The target is the bacterial Killer protein.

Target sequence: MIKSFKHKGLRKFFETGSVSGIQPGHKQKLRIRLIALDTATCIEDMNTPGWRLHSLKGDRQGLWAIDVNRNWRIVFEFKDGNAYIVDYEDYH

Starting nanobody, numbered sequentially along the chain: QLQLVESGGGLVQAGGSMRLSCAASGSVSRYVVGWHRQAPGKQRELVAAILFGFTYYDDSVKGRFTISRDNTKNTVYLQMNSLKVEDTAVYYCAREPDSYTETTYWGQGTQVTVSS

Here is the predicted structure of the unmutated complex.
């Protein structure tokens, strides 16, 4: 389950469907990825082809990322079937 | 290009059951496949989706609809039970884009009509 968000616009989208705080063209990609994250019981459940699940390094060690597109990703902590500090960022 | 063909729609009485099929011209086993519906005068909405190892259902269909896939036939199914008049819509199969494409592949749709 998703327990917390860092990104306020992504939280609003997940809770209400409002696209005002996200890139509107990402709506369907974000919906599917957030549903998967909310449903996941282990990190391997997020290992969908084309999402490029990977752990982050350095100052962001302990975080996971999946791609939304070539420029944007979802970043999160995952522990004991729960996701925390879920974020959404342009990373290039 | 990938082609998707829906079948199995038609007229059914409320409380009845129906199974929709989505036949793909190539493998979809590595992709999210969804069923969407569009009722008259309404926007197209995601109803159910299938990924690796899990499924999604809109709250309006939970417990009544089941999505499944048969990868040997490149086919995705939507089993619809306990149908209601408000389930009346054109149902579309879709292969969702991955992170590196923007194209959703849509079928032509199949009409489902639930009469009271």
């Amino acid at each position: 389950m998703i327990k917390s968000f860092k990104h306020k616009g992504l939280r609003k989208f997940f809770e209400t469907g409002s696209v005002s705080g996200i890139q509107p063209g990402h709506k369907q990609k974000l919906r599917i990825r957030l549903i998967a994250l909310d449903t996941a019981t282990c990190i391997e459940d997020m290992n969908t082809p084309g999402w490029r699940l990977h752990s982050l390094k350095g100052d962001r060690q302990g975080l996971w990322a999946i791609d939304v597109n070539r420029n944007w990703r979802i970043v999160f902590e995952f522990k004991d079937g729960n996701a925390y500090i879920v974020d959404y960022e342009d990373y290039h | 290009q990938l082609q998707l063909v829906e079948s199995g729609g038609g007229l059914v009485q409320a409380g009845g059951s129906m199974r929709l099929s989505c036949a793909a011209s190539g493998s979809v086993s590595r992709y999210v496949v969804g069923w969407h519906r569009q009722a008259p005068g309404k926007q197209r909405e995601l109803v159910a989706a299938i990924l690796f190892g899990f499924t999604y259902y809109d709250d309006s269909v939970k417990g009544r609809f089941t999505i499944s896939r048969d990868n040997t036939k490149n086919t995705v199914y939507l089993q619809m039970n306990s149908l209601k008049v408000e389930d009346t819509a054109v149902y579309y199969c879709a292969r969702e884009p991955d992170s590196y494409t923007e194209t959703t592949y849509w079928g032509q749709g199949t009409q489902v009509t639930v009469s009271s």

All structures and binding effects here are computed predictions, not measurements.

## Trial 1: R30W

Does R30W, in the binder's CDR1 loop, strengthen or weaken the complex?

Prediction: It weakens it. R30 rests against the target's P49, whereas the tryptophan variant cannot be placed reliably. The rigid ring may fit poorly where a flexible chain lay. The starting design remains the running best.

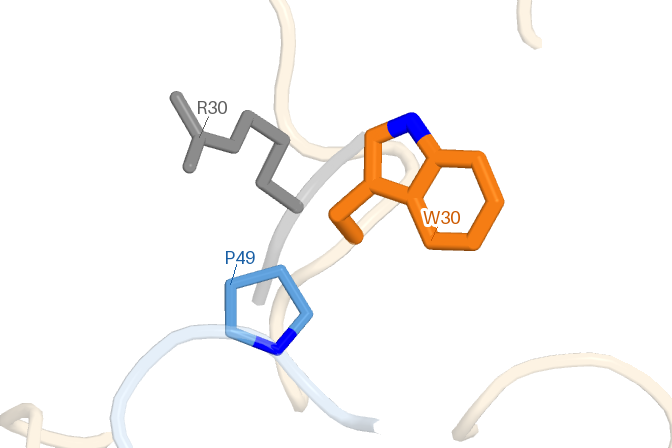
R30W beside target P49, with the old side chain gray, the new one orange and the target's residues blue. Each close-up shows one of several predicted models, with close polar atoms joined by dashes; some don't hold up in repeat predictions, and the text doesn't count them.

## Trial 2: Y56K

Would we expect Y56K, in CDR2, to bind less well than the running best?

Prediction: Yes, far less well. Y56 lies against I35 in a target helix, and with lysine no dependable binding arrangement emerges. A charged chain is probably a poor substitute for a ring on this hydrophobic surface.

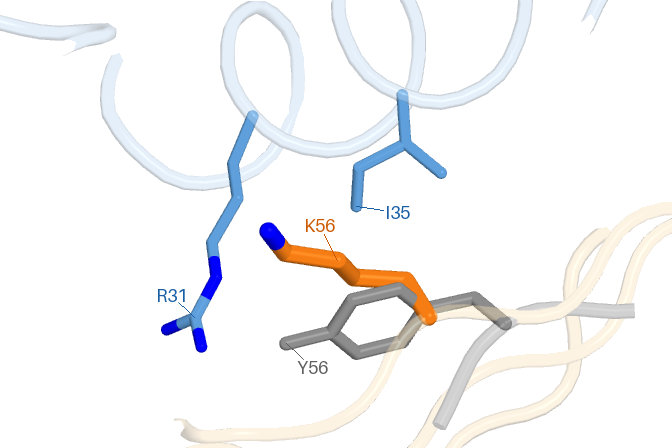
Y56K with target R31 and I35.

## Trial 3: F54Y

What does F54Y, also in CDR2, do to target engagement?

Prediction: It probably weakens engagement. F54 sits on the target's helical A36 and T39. The added hydroxyl may be costly to bury, although the variant's placement is too uncertain to confirm this.

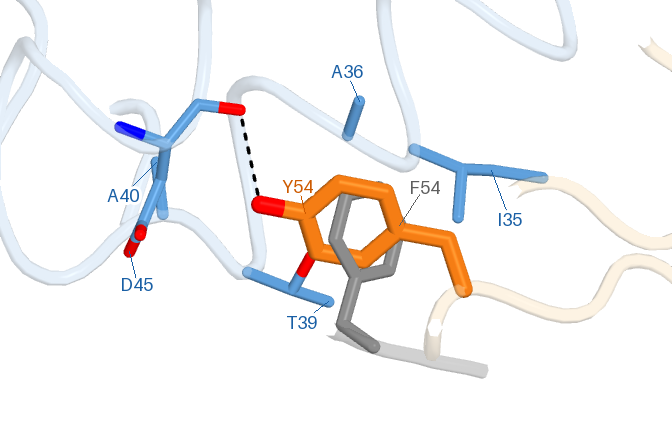
F54Y with target I35, A36, T39, A40 and D45.

## Trial 4: R30S

Is the R30S variant better, worse or tied?

Prediction: Tied, so R30 stays. Serine still touches target P49, while binder L51 and Y56 pick up target T48 and R31, respectively. Arginine's length and charge seem dispensable here.

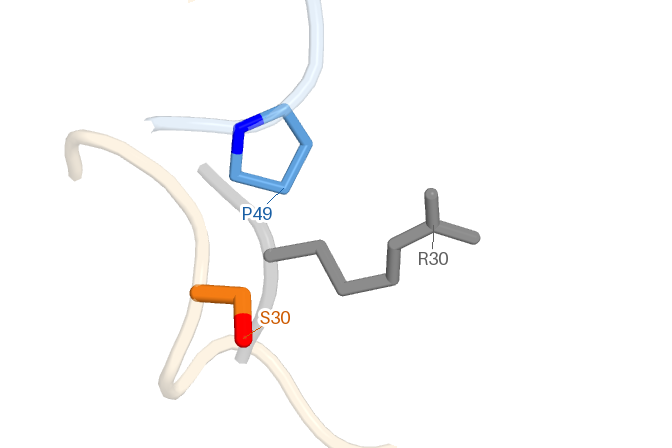
R30S beside target P49.

## Trial 5: S99M

Does S99M, in CDR3, strengthen or weaken the complex?

Prediction: It does neither. S99 hydrogen-bonds to target R33 and to the backbone of G50 and D67; methionine instead leans on target R52. The binder shifts, losing contacts with target K29 and D67, while its Y31 reaches target P49 and its F54 reaches target I32 and I35. Gains and losses may cancel, and S99 stays.

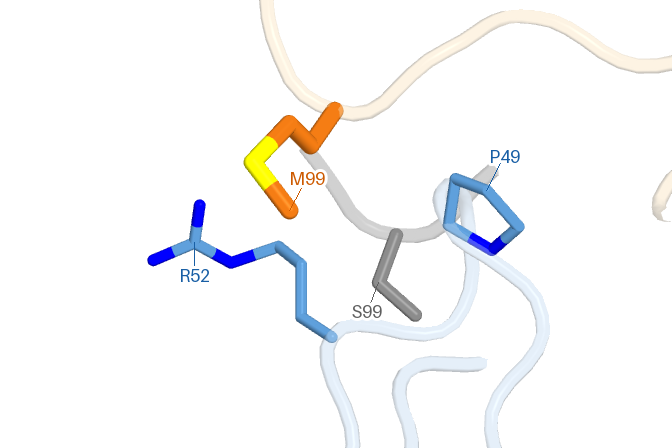
S99M with target P49 and R52, the old binder overlaid on the new pose.

## Trial 6: Y100S

Should we anticipate weaker binding from Y100S, in CDR3?

Prediction: No, much better binding is anticipated, and this becomes the running best. Tyrosine lies against target G50, R52 and R70 and hydrogen-bonds to D67. Serine keeps a bond to D67 and nestles against both D67 and N69.

The binder resettles: its R30 bonds to the backbone of target N47, its Y31 meets target P49, and its V32 meets target W51. Binder P97 and D98 let go of target K29, and S99 loses its bond to target R33. The smaller side chain plausibly allows a better fit overall.

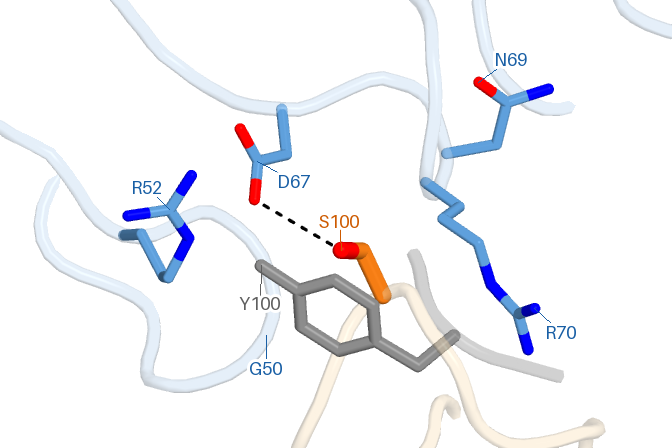
Y100S with target G50, R52, D67, N69 and R70.

## Trial 7: Y31L

How does Y31L, in CDR1, affect engagement?

Prediction: Engagement is probably far weaker. Y31 rests on target P49, but leucine finds no lasting partner. The binder moves, breaking the bonds from its R30 to target N47 and from its S100 to target D67. Aromatic rings pair well with proline, and this pairing may steady the wider interface.

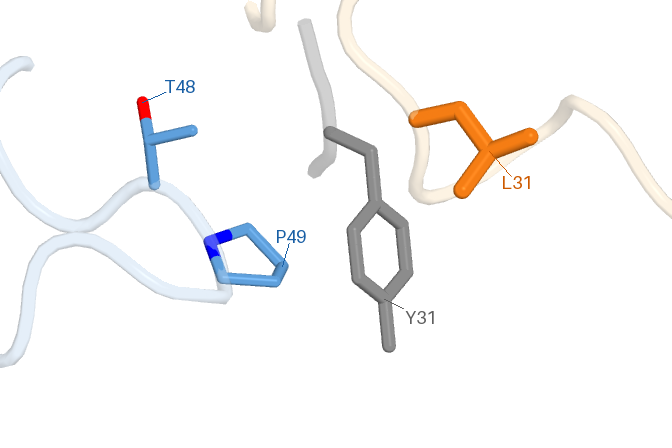
Y31L beside target T48 and P49.

## Trial 8: T104D

Which tag fits T104D, in CDR3: better, worse or tie?

Prediction: Better, and it joins Y100S in the running best. Threonine has no stable contact, whereas aspartate forms a salt bridge with K29 on the target helix. Binder E96 also gains a bridge to K29, suggesting that this lysine can accommodate both acidic partners.

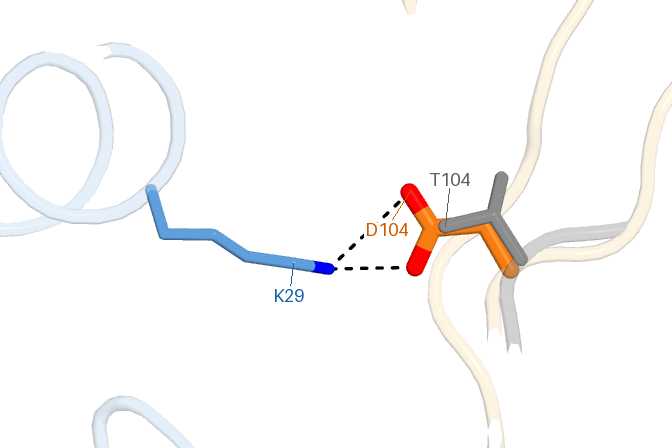
T104D beside target K29.

## Trial 9: E96S

Is the complex stronger or weaker with E96S, in CDR3?

Prediction: Neither, so E96 stays. Glutamate forms salt bridges with target K29 and R33 and a hydrogen bond with W51. Serine loses them all, and some contacts elsewhere disappear, though binder D98 gains a backbone bond to target G50. The contacts do not readily explain the tie.

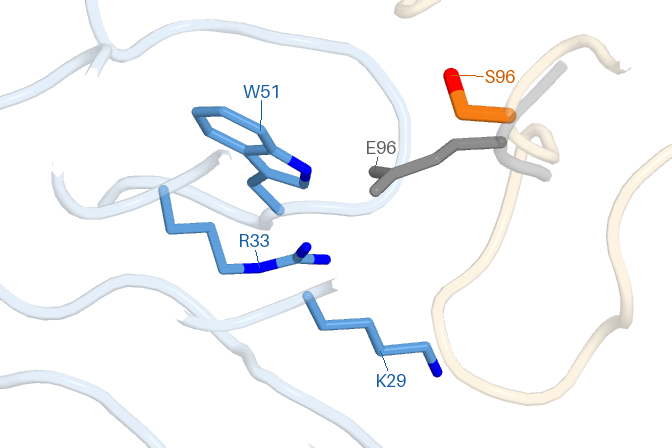
E96S with target K29, R33 and W51.

## Trial 10: T55S

Would T55S, in CDR2, be expected to bind less well than the running best?

Prediction: No, comparable binding is expected. Neither residue holds a contact with the target, so the missing methyl group presumably matters little. T55 stays.

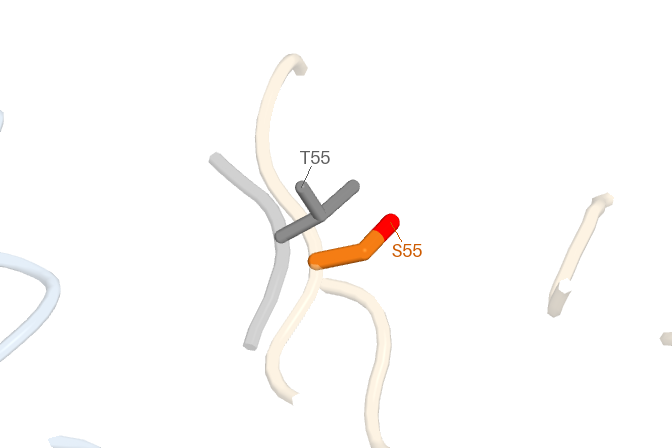
T55S, with no target residue near enough to draw.

## Trial 11: Y56R

What follows for engagement from Y56R?

Prediction: Probably weaker engagement. Y56 now spans target R31, I32 and I35. Arginine loses I32 and brings its positive charge close to that of R31. Binder L46 also loses target I32, and E96 its bridge to target K29. Together with Y56K, this suggests that positive charge suits this spot less well than an aromatic ring.

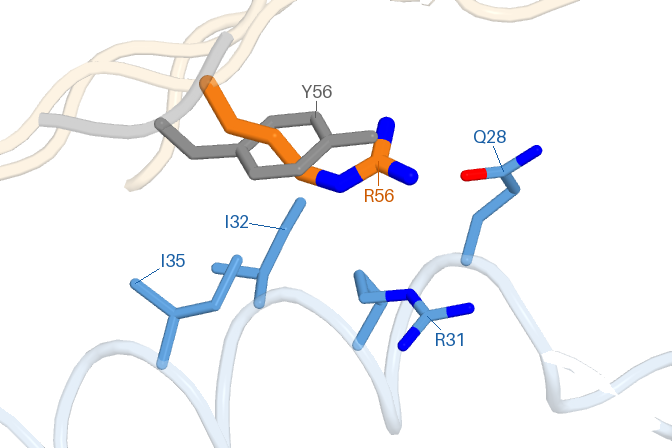
Y56R with target Q28, R31, I32 and I35.

## Trial 12: F54W

Does F54W come out better, worse or tied?

Prediction: Tied, and F54 stays. Tryptophan covers target I32, I35 and A36, as phenylalanine now does, and adds T39, while binder Y56 loses target I32. A larger ring fits in this design, so the earlier F54Y result may reflect the hydroxyl more than size.

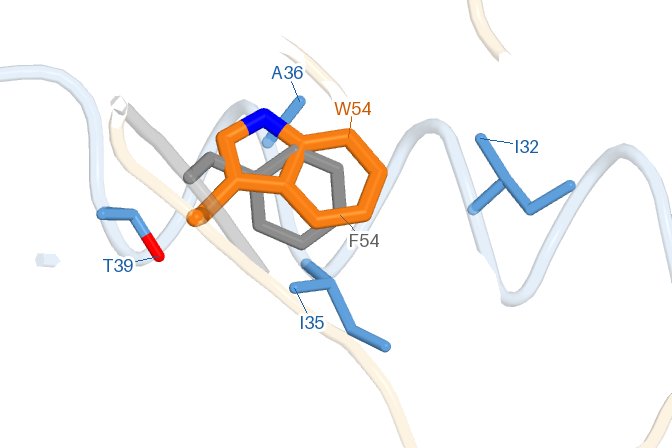
F54W with target I32, I35, A36 and T39.

## Trial 13: E96L

Does E96L tighten or loosen the complex?

Prediction: It loosens it greatly. Like serine, leucine gives up target K29, R33 and W51, so that loss alone cannot be the explanation. This time binder S100 also parts from target D67 and N69. A branched hydrophobic residue in these polar surroundings may disturb CDR3 in a way that serine does not.

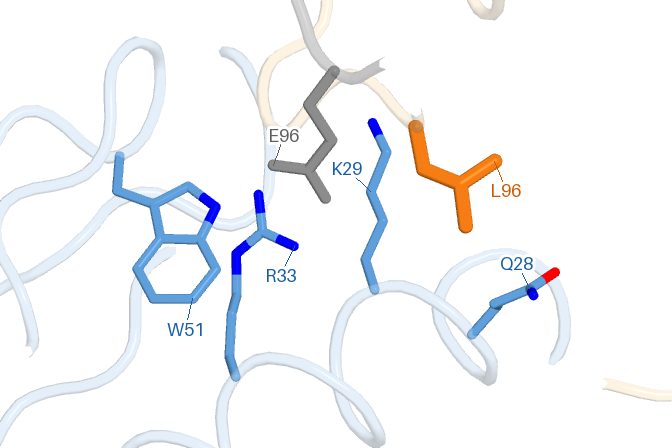
E96L with target Q28, K29, R33 and W51.

## Trial 14: D104I

Would we anticipate poorer binding with D104I?

Prediction: Yes, weaker binding is anticipated. Isoleucine cannot keep aspartate's salt bridge to target K29. Binder E96 loses its own bridge to that lysine, and S100 its backbone bond with target R70. As with threonine here, the missing negative charge is the likely cause.

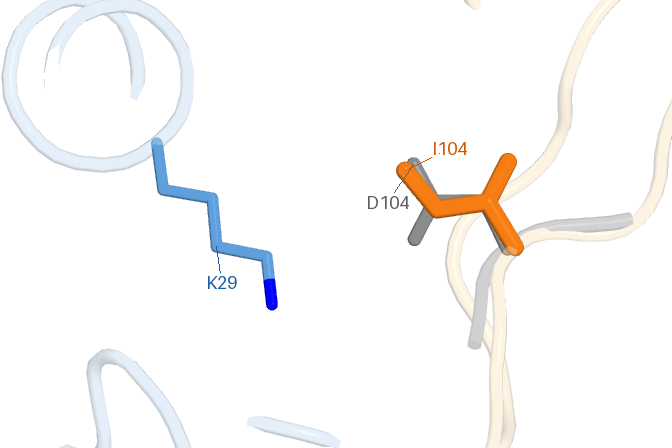
D104I beside target K29.

## Trial 15: S99R

What is the consequence of S99R for engagement?

Prediction: Probably no real change, so S99 stays. In the running best, serine only grazes target G50, and arginine does the same. The position appears tolerant, as it did with methionine.

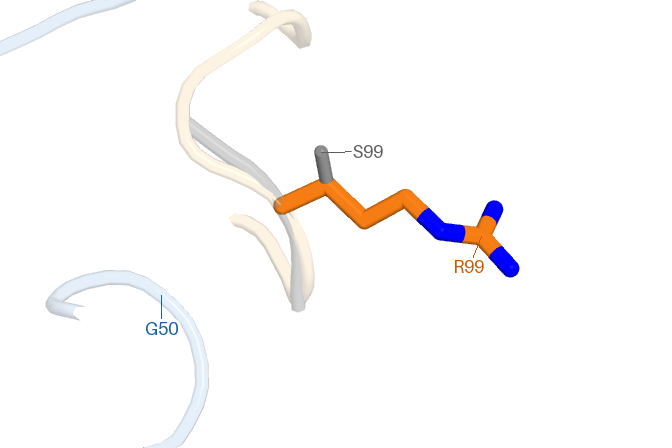
S99R beside target G50.

## Trial 16: P97K

Better, worse or tie: where does P97K, in CDR3, belong?

Prediction: Worse. Both residues merely brush target G50, but with lysine the backbone bond between binder S100 and target R70 is lost. Proline may contribute by holding the loop in shape.

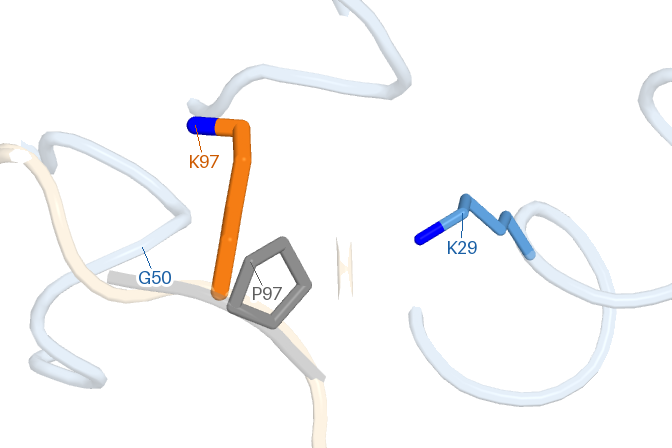
P97K with target K29 and G50.

## Trial 17: F52K

Does F52K, in CDR2, strengthen or weaken the complex?

Prediction: It strengthens it, and the replacement is kept. Phenylalanine only skims target D45 and N47, and lysine makes no persistent contact, though binder D98 gains a backbone bond to target G50. Direct contacts leave the gain largely unexplained. Lysine may suit an exposed position better, or be attracted to the target's nearby E44 and D45.

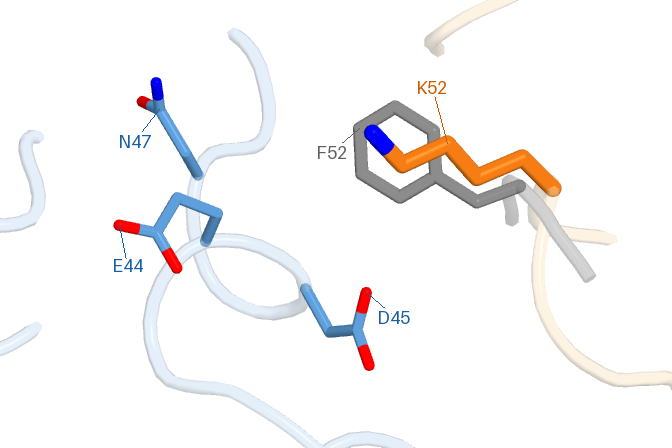
F52K with target E44, D45 and N47.

## What does this target want?

The overall best design carries F52K+Y100S+T104D. It is predicted to bind far better than the start, with a confidently modelled interface.

Final sequence: QLQLVESGGGLVQAGGSMRLSCAASGSVSRYVVGWHRQAPGKQRELVAAILKGFTYYDDSVKGRFTISRDNTKNTVYLQMNSLKVEDTAVYYCAREPDSSTETDYWGQGTQVTVSS

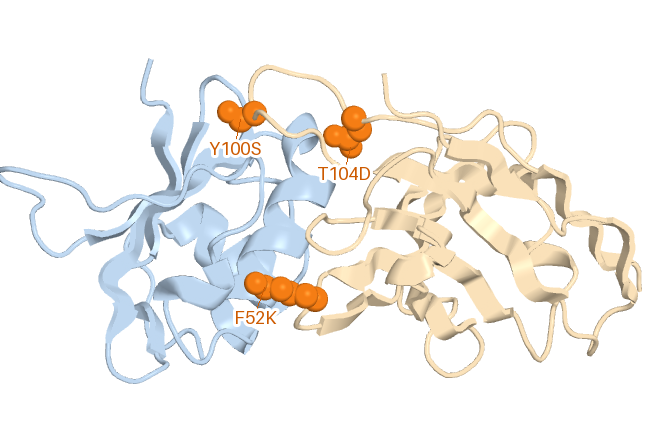
The final complex, with the target pale blue, the binder pale orange and side chains that differ from the start as orange spheres.

The predictions favor aromatic residues on the target's hydrophobic surfaces: binder Y31 on target P49, and binder Y56 with F54 or W54 along the target helix bearing I32, I35 and A36. They favor an acid at binder position 104, facing target K29, and a small polar serine at 100, against target D67 and N69. Binder E96 reaches target K29 and R33, though serine does about as well.

Elsewhere on the binder, they prefer proline to lysine at 97 and lysine to phenylalanine at 52, while 55 and 99 tolerate the replacements tried. They argue against positive charge at 56, leucine at 31 or 96, isoleucine at 104, tryptophan at 30, and tyrosine at 54 or 100.